# Side-chain chemistry of a minibinder against a Gemmiger DUF6514 family protein

The site on this DUF6514 family protein from Gemmiger poses a mixed chemical problem. Its strands display aliphatic side chains and a tryptophan, while lysines, arginines and an aspartate lie close by. A binder has to cover the nonpolar surface while leaving those charges either solvated or paired.

Target sequence: MSIFSCTYRITIQKKQVKIVYIYRAVRQELSTPETGPYATFGILALRLEAGQWQKVCLIADVSTSRSFAADLADRCTAGQLDPRQLNDVIEDALAF

Starting binder, a helical design of 82 residues: MSIIEKVLSVQEFESEEAREDFKDILKGLLGAMDYLEEEDDSPEDFEALLDRIFEILVKQMDSEKYQEKAREGYKIFKKYLS

Folding the sequences together gives this model.
Amino acid sequence: MSIFSCTYRITIQKKQVKIVYIYRAVRQELSTPETGPYATFGILALRLEAGQWQKVCLIADVSTSRSFAADLADRCTAGQLDPRQLNDVIEDALAF
Amino acid sequence: MSIIEKVLSVQEFESEEAREDFKDILKGLLGAMDYLEEEDDSPEDFEALLDRIFEILVKQMDSEKYQEKAREGYKIFKKYLS
């Protein structure tokens, strides 16, 4: 199982078939027993369908580098990435 | 009168389908603003992100004619936001 997991669920949609995904780097303040509190950047996946926004997926800890997370999120948006592939895309980007 | 109704009152579409598509785009932008306010740590990112969302949505409209009308309406929408 990937260390990254989606925390949201896609809901049933109707009306318009047009679907848009937006990926954003988001600041996260996390904590572990080993590190204590620390700041990082995650990637949030948003879905727009029929005039409604829905959070689809949040990978909470991608990189402590804002530019890395933001560039990756921008590429995901530009390619209209399927959010089911987000974990794999992030893992590949982190592997170099 | 809502900001969406204000924009629609001054930006007319010959096609009801195009009018509804543009209305849905504006609803999407308003919804995105709610998420941005809760998750954005920089005001400068709001406008750039809205522009990007709008461009993705407007390119899905069937006609370049209506896309141009929507871009004019988007400028009006942004003016009402500021």
């Amino acid at each position: 199982m990937s260390i990254f997991s989606c925390t949201y669920r896609i809901t049933i949609q109707k009306k318009q078939v047009k679907i848009v995904y937006i990926y954003r780097a988001v600041r996260q303040e996390l904590s572990t027993p080993e590190t204590g509190p620390y700041a990082t950047f995650g990637i949030l996946a948003l879905r727009l369908e029929a005039g409604q926004w829905q959070k689809v997926c949040l990978i909470a800890d991608v990189s402590t580098s804002r530019s890395f997370a933001a560039d990756l999120a921008d590429r995901c948006t530009a390619g209209q990435l399927d959010p089911r592939q987000l974990n794999d895309v992030i893992e590949d980007a982190l592997a170099f | 009168m809502s900001i969406i109704e204000k924009v629609l009152s001054v930006q007319e579409f010959e096609s009801e389908e195009a009018r509804e598509d543009f209305k849905d785009i504006l609803k999407g932008l308003l919804g995105a603003m709610d998420y941005l306010e809760e998750e954005d740590d920089s005001p400068e990112d709001f406008e750039a992100l809205l522009d990007r969302i709008f461009e993705i949505l407007v390119k899905q409209m069937d006609s370049e004619k209506y896309q141009e009308k929507a871009r004019e309406g988007y400028k009006i929408f942004k003016k009402y936001l500021s």

Every structure and outcome here is computed, and none is measured in the laboratory. Mutations always refer to the binder. Each variant is built on the best design so far and compared with it, and its mutations are kept only where stated.

## p.Ile56Leu

With p.Ile56Leu in helix 3, predicted affinity increases greatly. Isoleucine packs against target Val20; leucine keeps that contact and also reaches target Gln80. Moving the branch point away from the backbone probably improves the fit and suits the helix. Elsewhere, binder Leu36 gains contact with target Trp53, while binder Leu49 leaves target Arg24. This variant becomes the best design so far.

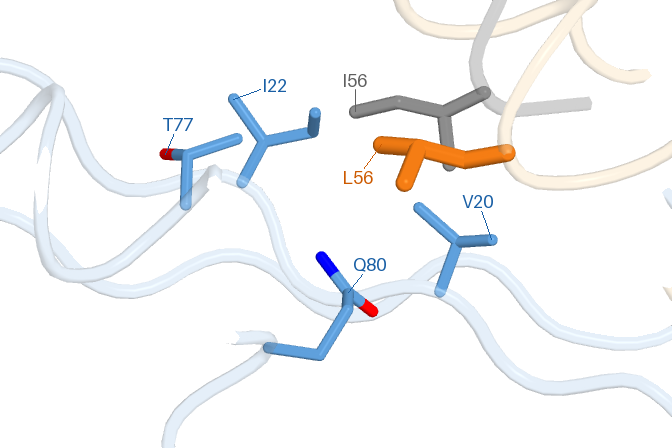
Close-up of p.Ile56Leu with target Val20, Ile22, Thr77 and Gln80, showing the old side chain in gray, the new one in orange and target residues in blue. Dashes in these pictures mark polar contacts in a single prediction; a bond that most other predictions lack is treated as absent in the text.

## p.Leu49Phe

The helix 3 mutation p.Leu49Phe ranks far lower. Leu49 has no stable target partner, and the phenylalanine only grazes target Ile22 and Arg24. Binder Asp41 gains a salt bridge to target Arg24, but binder Leu36 loses target Trp53. The ring may disturb neighboring packing while burying little surface itself.

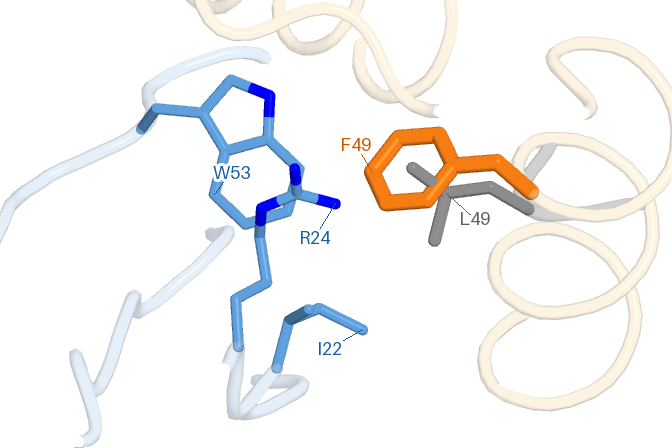
Mutation p.Leu49Phe beside target Ile22, Arg24 and Trp53.

## p.Asp21Glu and p.Leu49Phe

Combining p.Asp21Glu in helix 2 with p.Leu49Phe is predicted to weaken binding greatly. Asp21 forms a salt bridge with target Lys18, which the longer glutamate hardly contacts despite its identical charge. Phe49 now rests on target Arg24, but binder Tyr35 and Leu36 lose target Trp53. Since Phe49 is costly alone, the glutamate's share is uncertain.

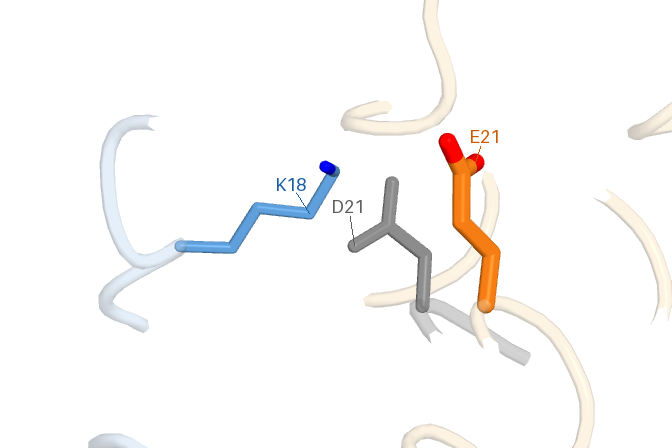
Mutation p.Asp21Glu beside target Lys18.

## p.Ala32Gly

Predicted affinity is essentially unchanged by p.Ala32Gly in helix 2. The alanine methyl lies against target Trp53, whereas glycine makes only marginal contact. New salt bridges from binder Asp40 and Asp41 to target Arg66 and Arg24, respectively, may offset the loss. Ala32 stays.

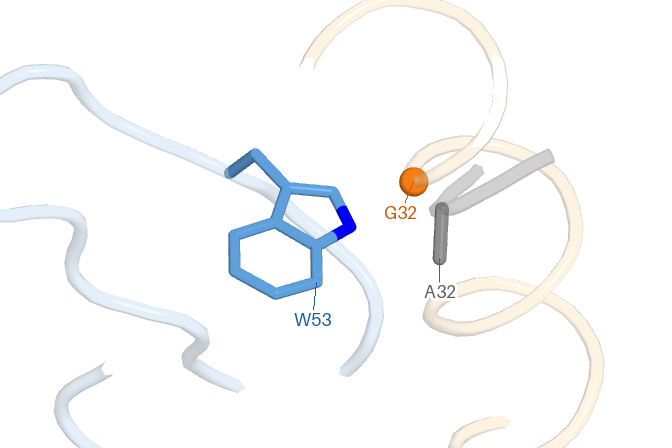
Mutation p.Ala32Gly beside target Trp53.

## p.Asp24Thr, p.Gly28Ala and p.Leu56Gln

Predicted affinity is much lower with p.Asp24Thr, p.Gly28Ala and p.Leu56Gln. Beforehand, helix 2 meets target Ala50 through Asp24 and hydrogen-bonds to target Trp53 through the Gly28 backbone. The variant cannot be placed reliably, so its contacts are unknown. A polar amide facing target Val20 is one plausible cost.

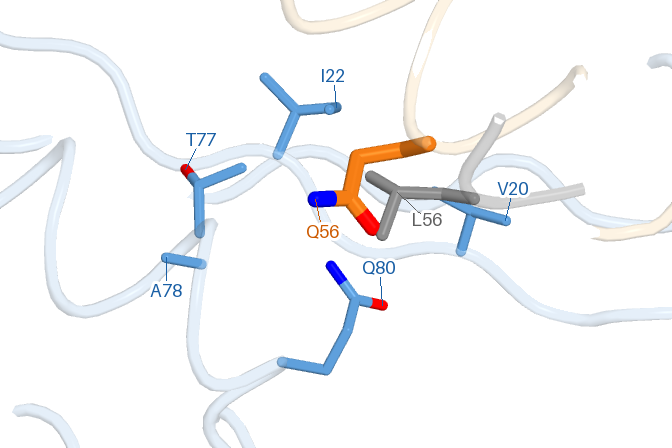
Mutation p.Leu56Gln among target Val20, Ile22, Ala78 and Gln80.

## p.Tyr35Ala and p.Leu56Phe

Together, p.Tyr35Ala and p.Leu56Phe are expected to reduce affinity sharply. Tyr35 in helix 2 covers target Trp53 and Lys55 and hydrogen-bonds to the latter's backbone. Alanine lacks both ring and hydroxyl, while phenylalanine may be too broad for the space by target Val20. No dependable binding geometry emerges, and either mutation could be responsible.

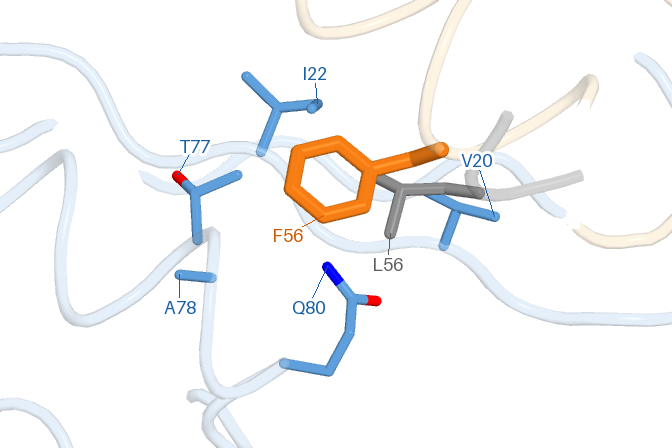
Mutation p.Leu56Phe among target Val20, Ile22, Thr77 and Gln80.

## p.Asp24Lys, p.Ala32Trp and p.Ile53Glu

The variant carrying p.Asp24Lys, p.Ala32Trp and p.Ile53Glu ranks far lower. Its placement is uncertain. Previously, binder Asp24 meets target Ala50, and binder Ala32 and Ile53 both touch target Trp53, with the helix 3 isoleucine also reaching target Ile22. Crowding the target tryptophan or burying a carboxylate could each explain the drop, as could the charge reversal.

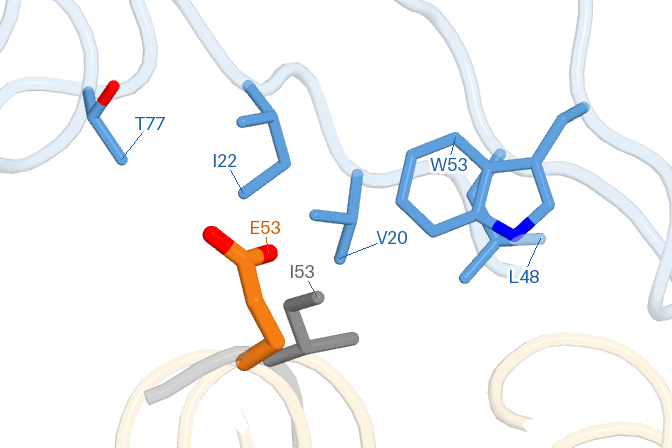
Mutation p.Ile53Glu, superimposed on the earlier design's pose, with target Ile22, Leu48 and Trp53.

## p.Ser42Ala and p.Arg52Gln

Predicted affinity decreases with p.Ser42Ala and p.Arg52Gln. Loop residue Ser42 only brushes target Arg24 and Arg66, and alanine has no lasting contact. Arg52 in helix 3 pairs with target Asp74, hydrogen-bonds to its backbone and lies against target Thr77. Glutamine instead engages target Trp53 in a different binding arrangement, suggesting that the charge pair helps orient the binder.

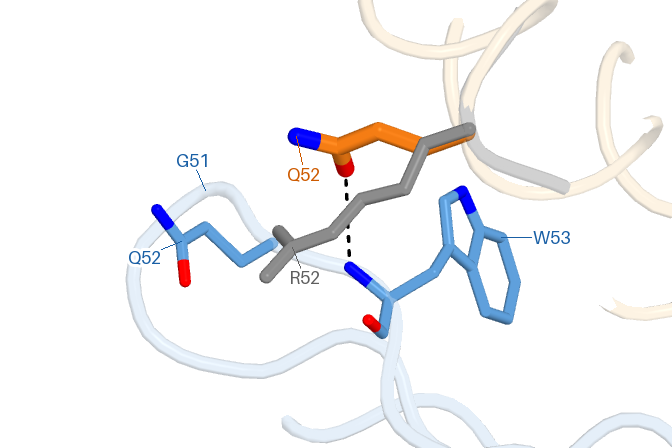
Mutation p.Arg52Gln, with the old binder superimposed on the new pose, near target Gly51, Gln52 and Trp53.

## p.Asp24Tyr, p.Arg52Tyr and p.Ile53Phe

Introducing p.Asp24Tyr, p.Arg52Tyr and p.Ile53Phe is predicted to weaken binding severely. The original residues contact target Ala50, Asp74 and Trp53, respectively, whereas the variant has no well-defined position. Tyrosine cannot replace the arginine's salt bridge, and the added rings may prevent close approach.

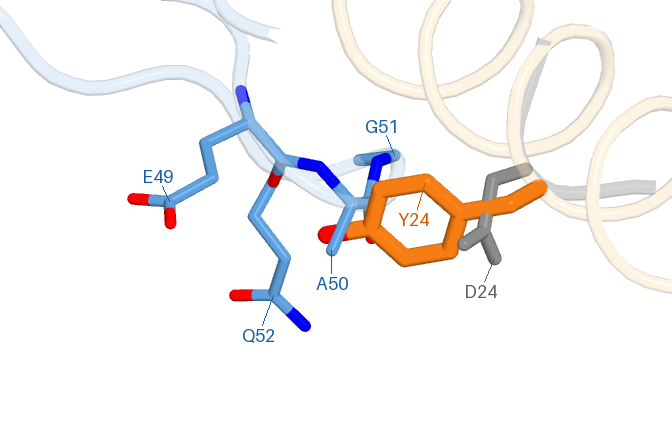
Mutation p.Asp24Tyr, superimposed on the earlier design's pose, near target Glu49, Ala50 and Gly51.

## p.Asp41Tyr, p.Leu57Ile and p.Gln60Leu

With p.Asp41Tyr, p.Leu57Ile and p.Gln60Leu, predicted affinity is far lower. Loop residue Asp41 contacts target Arg27 and Arg66. In helix 3, Leu57 covers target Val20 and Leu48, and Gln60 hydrogen-bonds to the target Ile19 backbone. The new complex is too uncertain to interpret, although losing polar partners for these target groups may contribute.

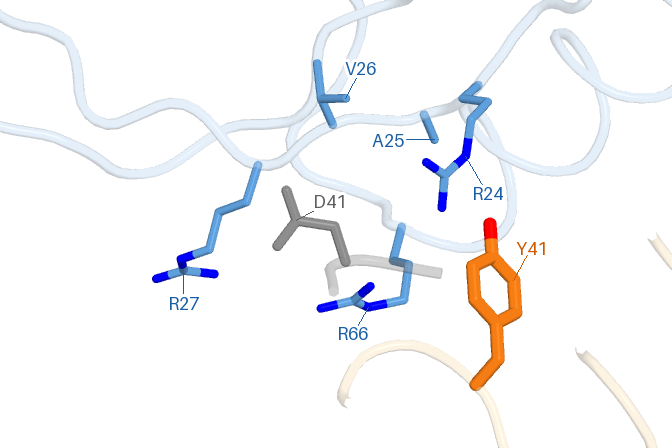
Mutation p.Asp41Tyr, superimposed on the earlier design's pose, near target Arg24, Arg27 and Arg66.

## p.Asp24Ser, p.Gly28Ala and p.Gln60Glu

The combination of p.Asp24Ser, p.Gly28Ala and p.Gln60Glu ranks much lower. Serine loses target Ala50, alanine adds contact with target Leu48, and glutamate trades the target Ile19 hydrogen bond for a salt bridge with target Lys18. The binder shifts, its Asp21 loses the bridge to that lysine, and its Leu57 leaves target Val20. The new charge pair thus appears to displace an existing one.

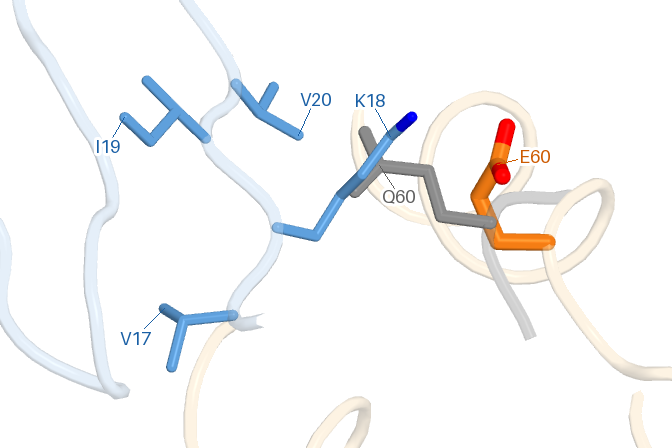
Mutation p.Gln60Glu beside target Lys18, Ile19 and Val20.

## p.Leu56His

On its own, p.Leu56His is expected to reduce affinity greatly. Leucine sits against target Val20 and Gln80, while the histidine variant finds no reliable docking position. This single mutation shows the position's sensitivity: a flat, polar ring seems a poor match for the aliphatic surface.

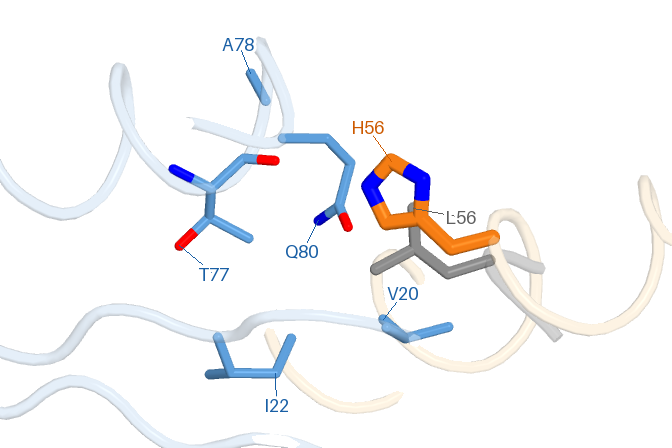
Mutation p.Leu56His among target Val20, Ile22, Ala78 and Gln80.

## p.Gly28Leu and p.Ile53Leu

Predicted affinity decreases steeply with p.Gly28Leu and p.Ile53Leu. Both original residues contact target Trp53, and the variant's contacts cannot be assigned. Glycine brings the helix 2 backbone within hydrogen-bonding distance of that tryptophan, an approach that leucine could obstruct.

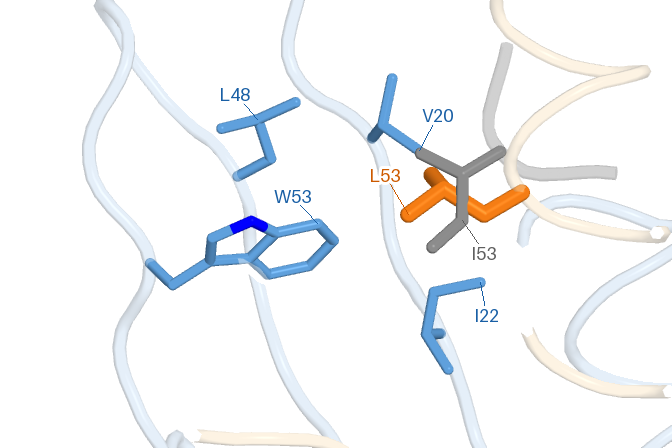
Mutation p.Ile53Leu among target Val20, Ile22, Leu48 and Trp53.

## p.Lys27Glu, p.Leu56Glu and p.Leu57Phe

A variant with p.Lys27Glu, p.Leu56Glu and p.Leu57Phe ranks far lower. Position 27 in helix 2 skims target Gly51 before and after. Glu56 retains target Val20 and Gln80, and Phe57 adds target Lys18 to its predecessor's partners, but binder Arg52 loses its bonds to target Asp74. Retained contact can mislead, since a carboxylate against valine probably pays for shedding water.

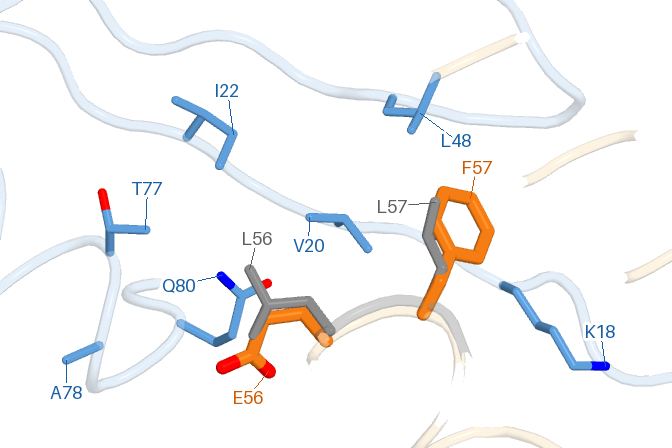
Mutations p.Leu56Glu and p.Leu57Phe with target Lys18, Val20, Leu48 and Gln80.

## p.Gly28Ala, p.Ser42Asp and p.Ile53Leu

Predicted affinity is much lower for p.Gly28Ala, p.Ser42Asp and p.Ile53Leu. Ala28 keeps the backbone hydrogen bond and adds target Leu48, Asp42 scarcely reaches target Arg66, and Leu53 retains target Ile22 and Trp53. These local contacts do not explain the drop. However, binder Asp21 and Asp24 lose their interactions with target Lys18 and Ala50, as in the earlier Ala28 variant with a defined interface, so the methyl may nudge helix 2.

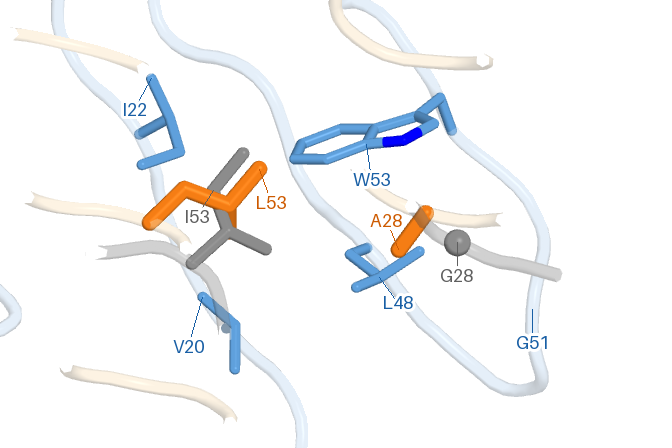
Mutations p.Ile53Leu and p.Gly28Ala with target Ile22, Leu48, Gly51 and Trp53.

## p.Leu36Val and p.Ile53Thr

Together, p.Leu36Val and p.Ile53Thr are predicted to strengthen binding. In helix 2, valine gives up leucine's packing with target Leu46 and Trp53 and lightly touches target Arg24. Threonine keeps target Trp53 but loses target Ile22. Meanwhile, binder Asp40 and Asp41 gain salt bridges to target Arg27 and Arg24, respectively. The smaller side chains may let the acidic loop settle against these arginines, although neither mutation is tested alone. Both enter the best design so far.

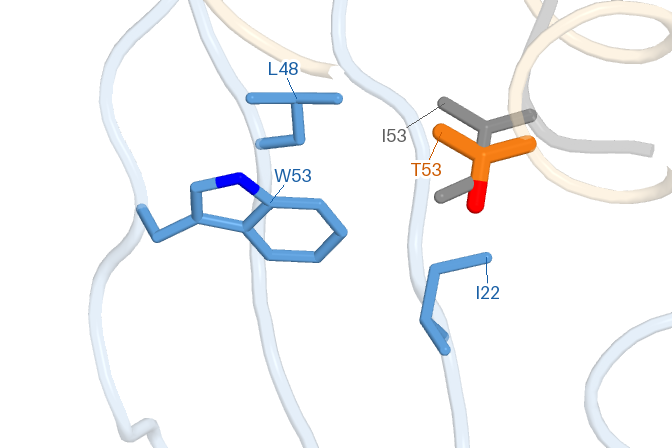
Mutation p.Ile53Thr beside target Ile22, Leu48 and Trp53.

## p.Val10Glu, p.Asp24Thr and p.Tyr80Leu

Adding p.Val10Glu, p.Asp24Thr and p.Tyr80Leu is expected to reduce affinity sharply. Threonine keeps target Ala50 but lacks the salt bridge that Asp24 now makes with target Lys15, and binder Asp40 loses its bridge to target Arg27. Positions 10 and 80, in helices 1 and 4, have no consistent target contact either way, so any effect there probably acts through the binder's fold.

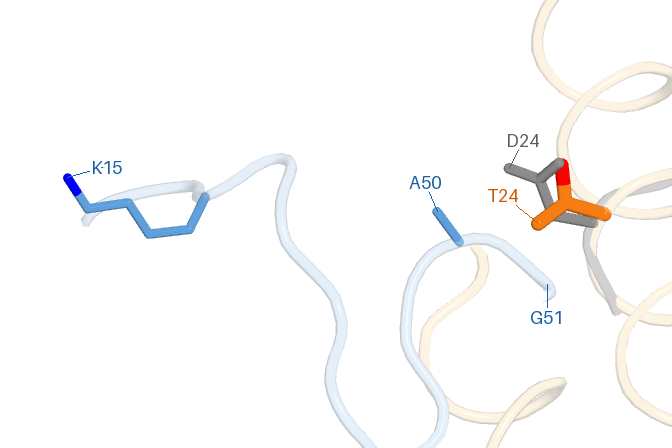
Mutation p.Asp24Thr beside target Lys15, Ala50 and Gly51.

## p.Asp24Thr, p.Leu57Ala and p.Val58Met

Predicted affinity increases with p.Asp24Thr, p.Leu57Ala and p.Val58Met, and all are kept. Threonine again retains target Ala50 without the bridge to target Lys15, so it seems unlikely to explain the preceding drop alone. Ala57 leaves target Leu48 and only grazes target Val20, while position 58 in helix 3 still lacks a stable target partner. Binder Val36 gains packing with target Leu46 and Trp53 and a backbone hydrogen bond to target Arg24. Reduced bulk may let the helices reseat, but no single mutation can be credited.

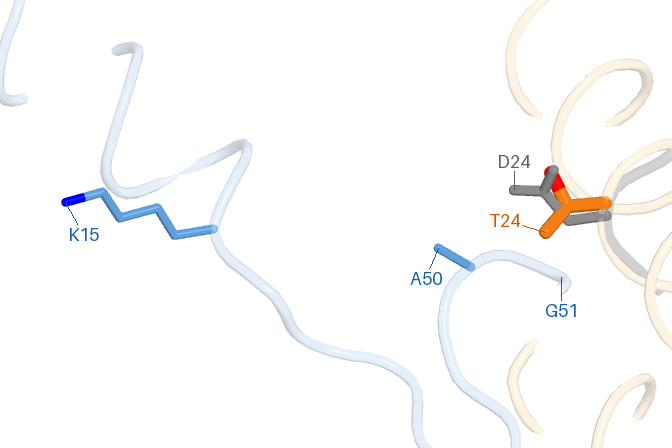
Mutation p.Asp24Thr with target Lys15, Ala50 and Gly51.

## What the predictions favor at this site

This last variant is the best overall and ranks far higher than the start, with a confidently modelled interface. It carries p.Asp24Thr, p.Leu36Val, p.Ile53Thr, p.Ile56Leu, p.Leu57Ala and p.Val58Met.

Final sequence: MSIIEKVLSVQEFESEEAREDFKTILKGLLGAMDYVEEEDDSPEDFEALLDRTFELAMKQMDSEKYQEKAREGYKIFKKYLS

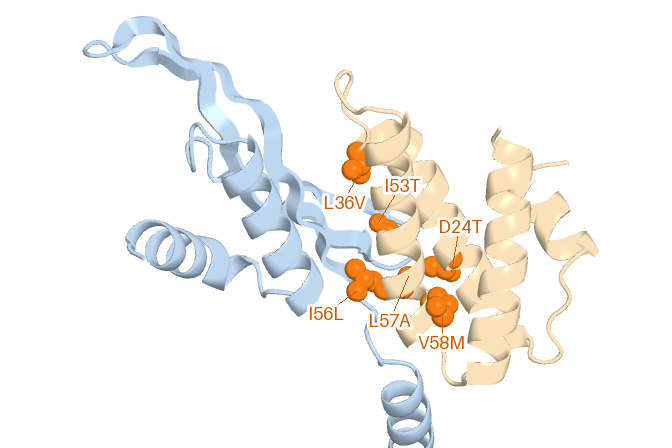
The final complex, with the target pale blue, the binder pale orange and side chains that differ from the start as orange spheres.

The predictions favor compact side chains over the target's nonpolar strands. Leucine at binder position 56, against target Val20 and Gln80, has the clearest support. Target Trp53 is surrounded by the binder's Gly28 backbone and its modest Ala32, Val36 and Thr53 side chains, with glycine also tolerated at 32. Binder Thr24 and Leu49 rest on target Ala50 and Arg24, and alanine suffices at 57 in the final combination.

Around this center, they favor complementary polar groups: binder Asp21, Asp40 and Asp41 opposite target Lys18, Arg27 and Arg24, binder Arg52 opposite target Asp74, and binder Gln60 at the target Ile19 backbone.

They disfavor histidine at binder position 56 and phenylalanine at 49. Less directly, combined mutations argue against other polar or aromatic residues at 56, anything larger than glycine at 28, acidic or aromatic residues at 53, and removal of Arg52. Added contacts often accompany lower predicted affinity when existing ones are lost, so each mutation is best judged across the whole interface.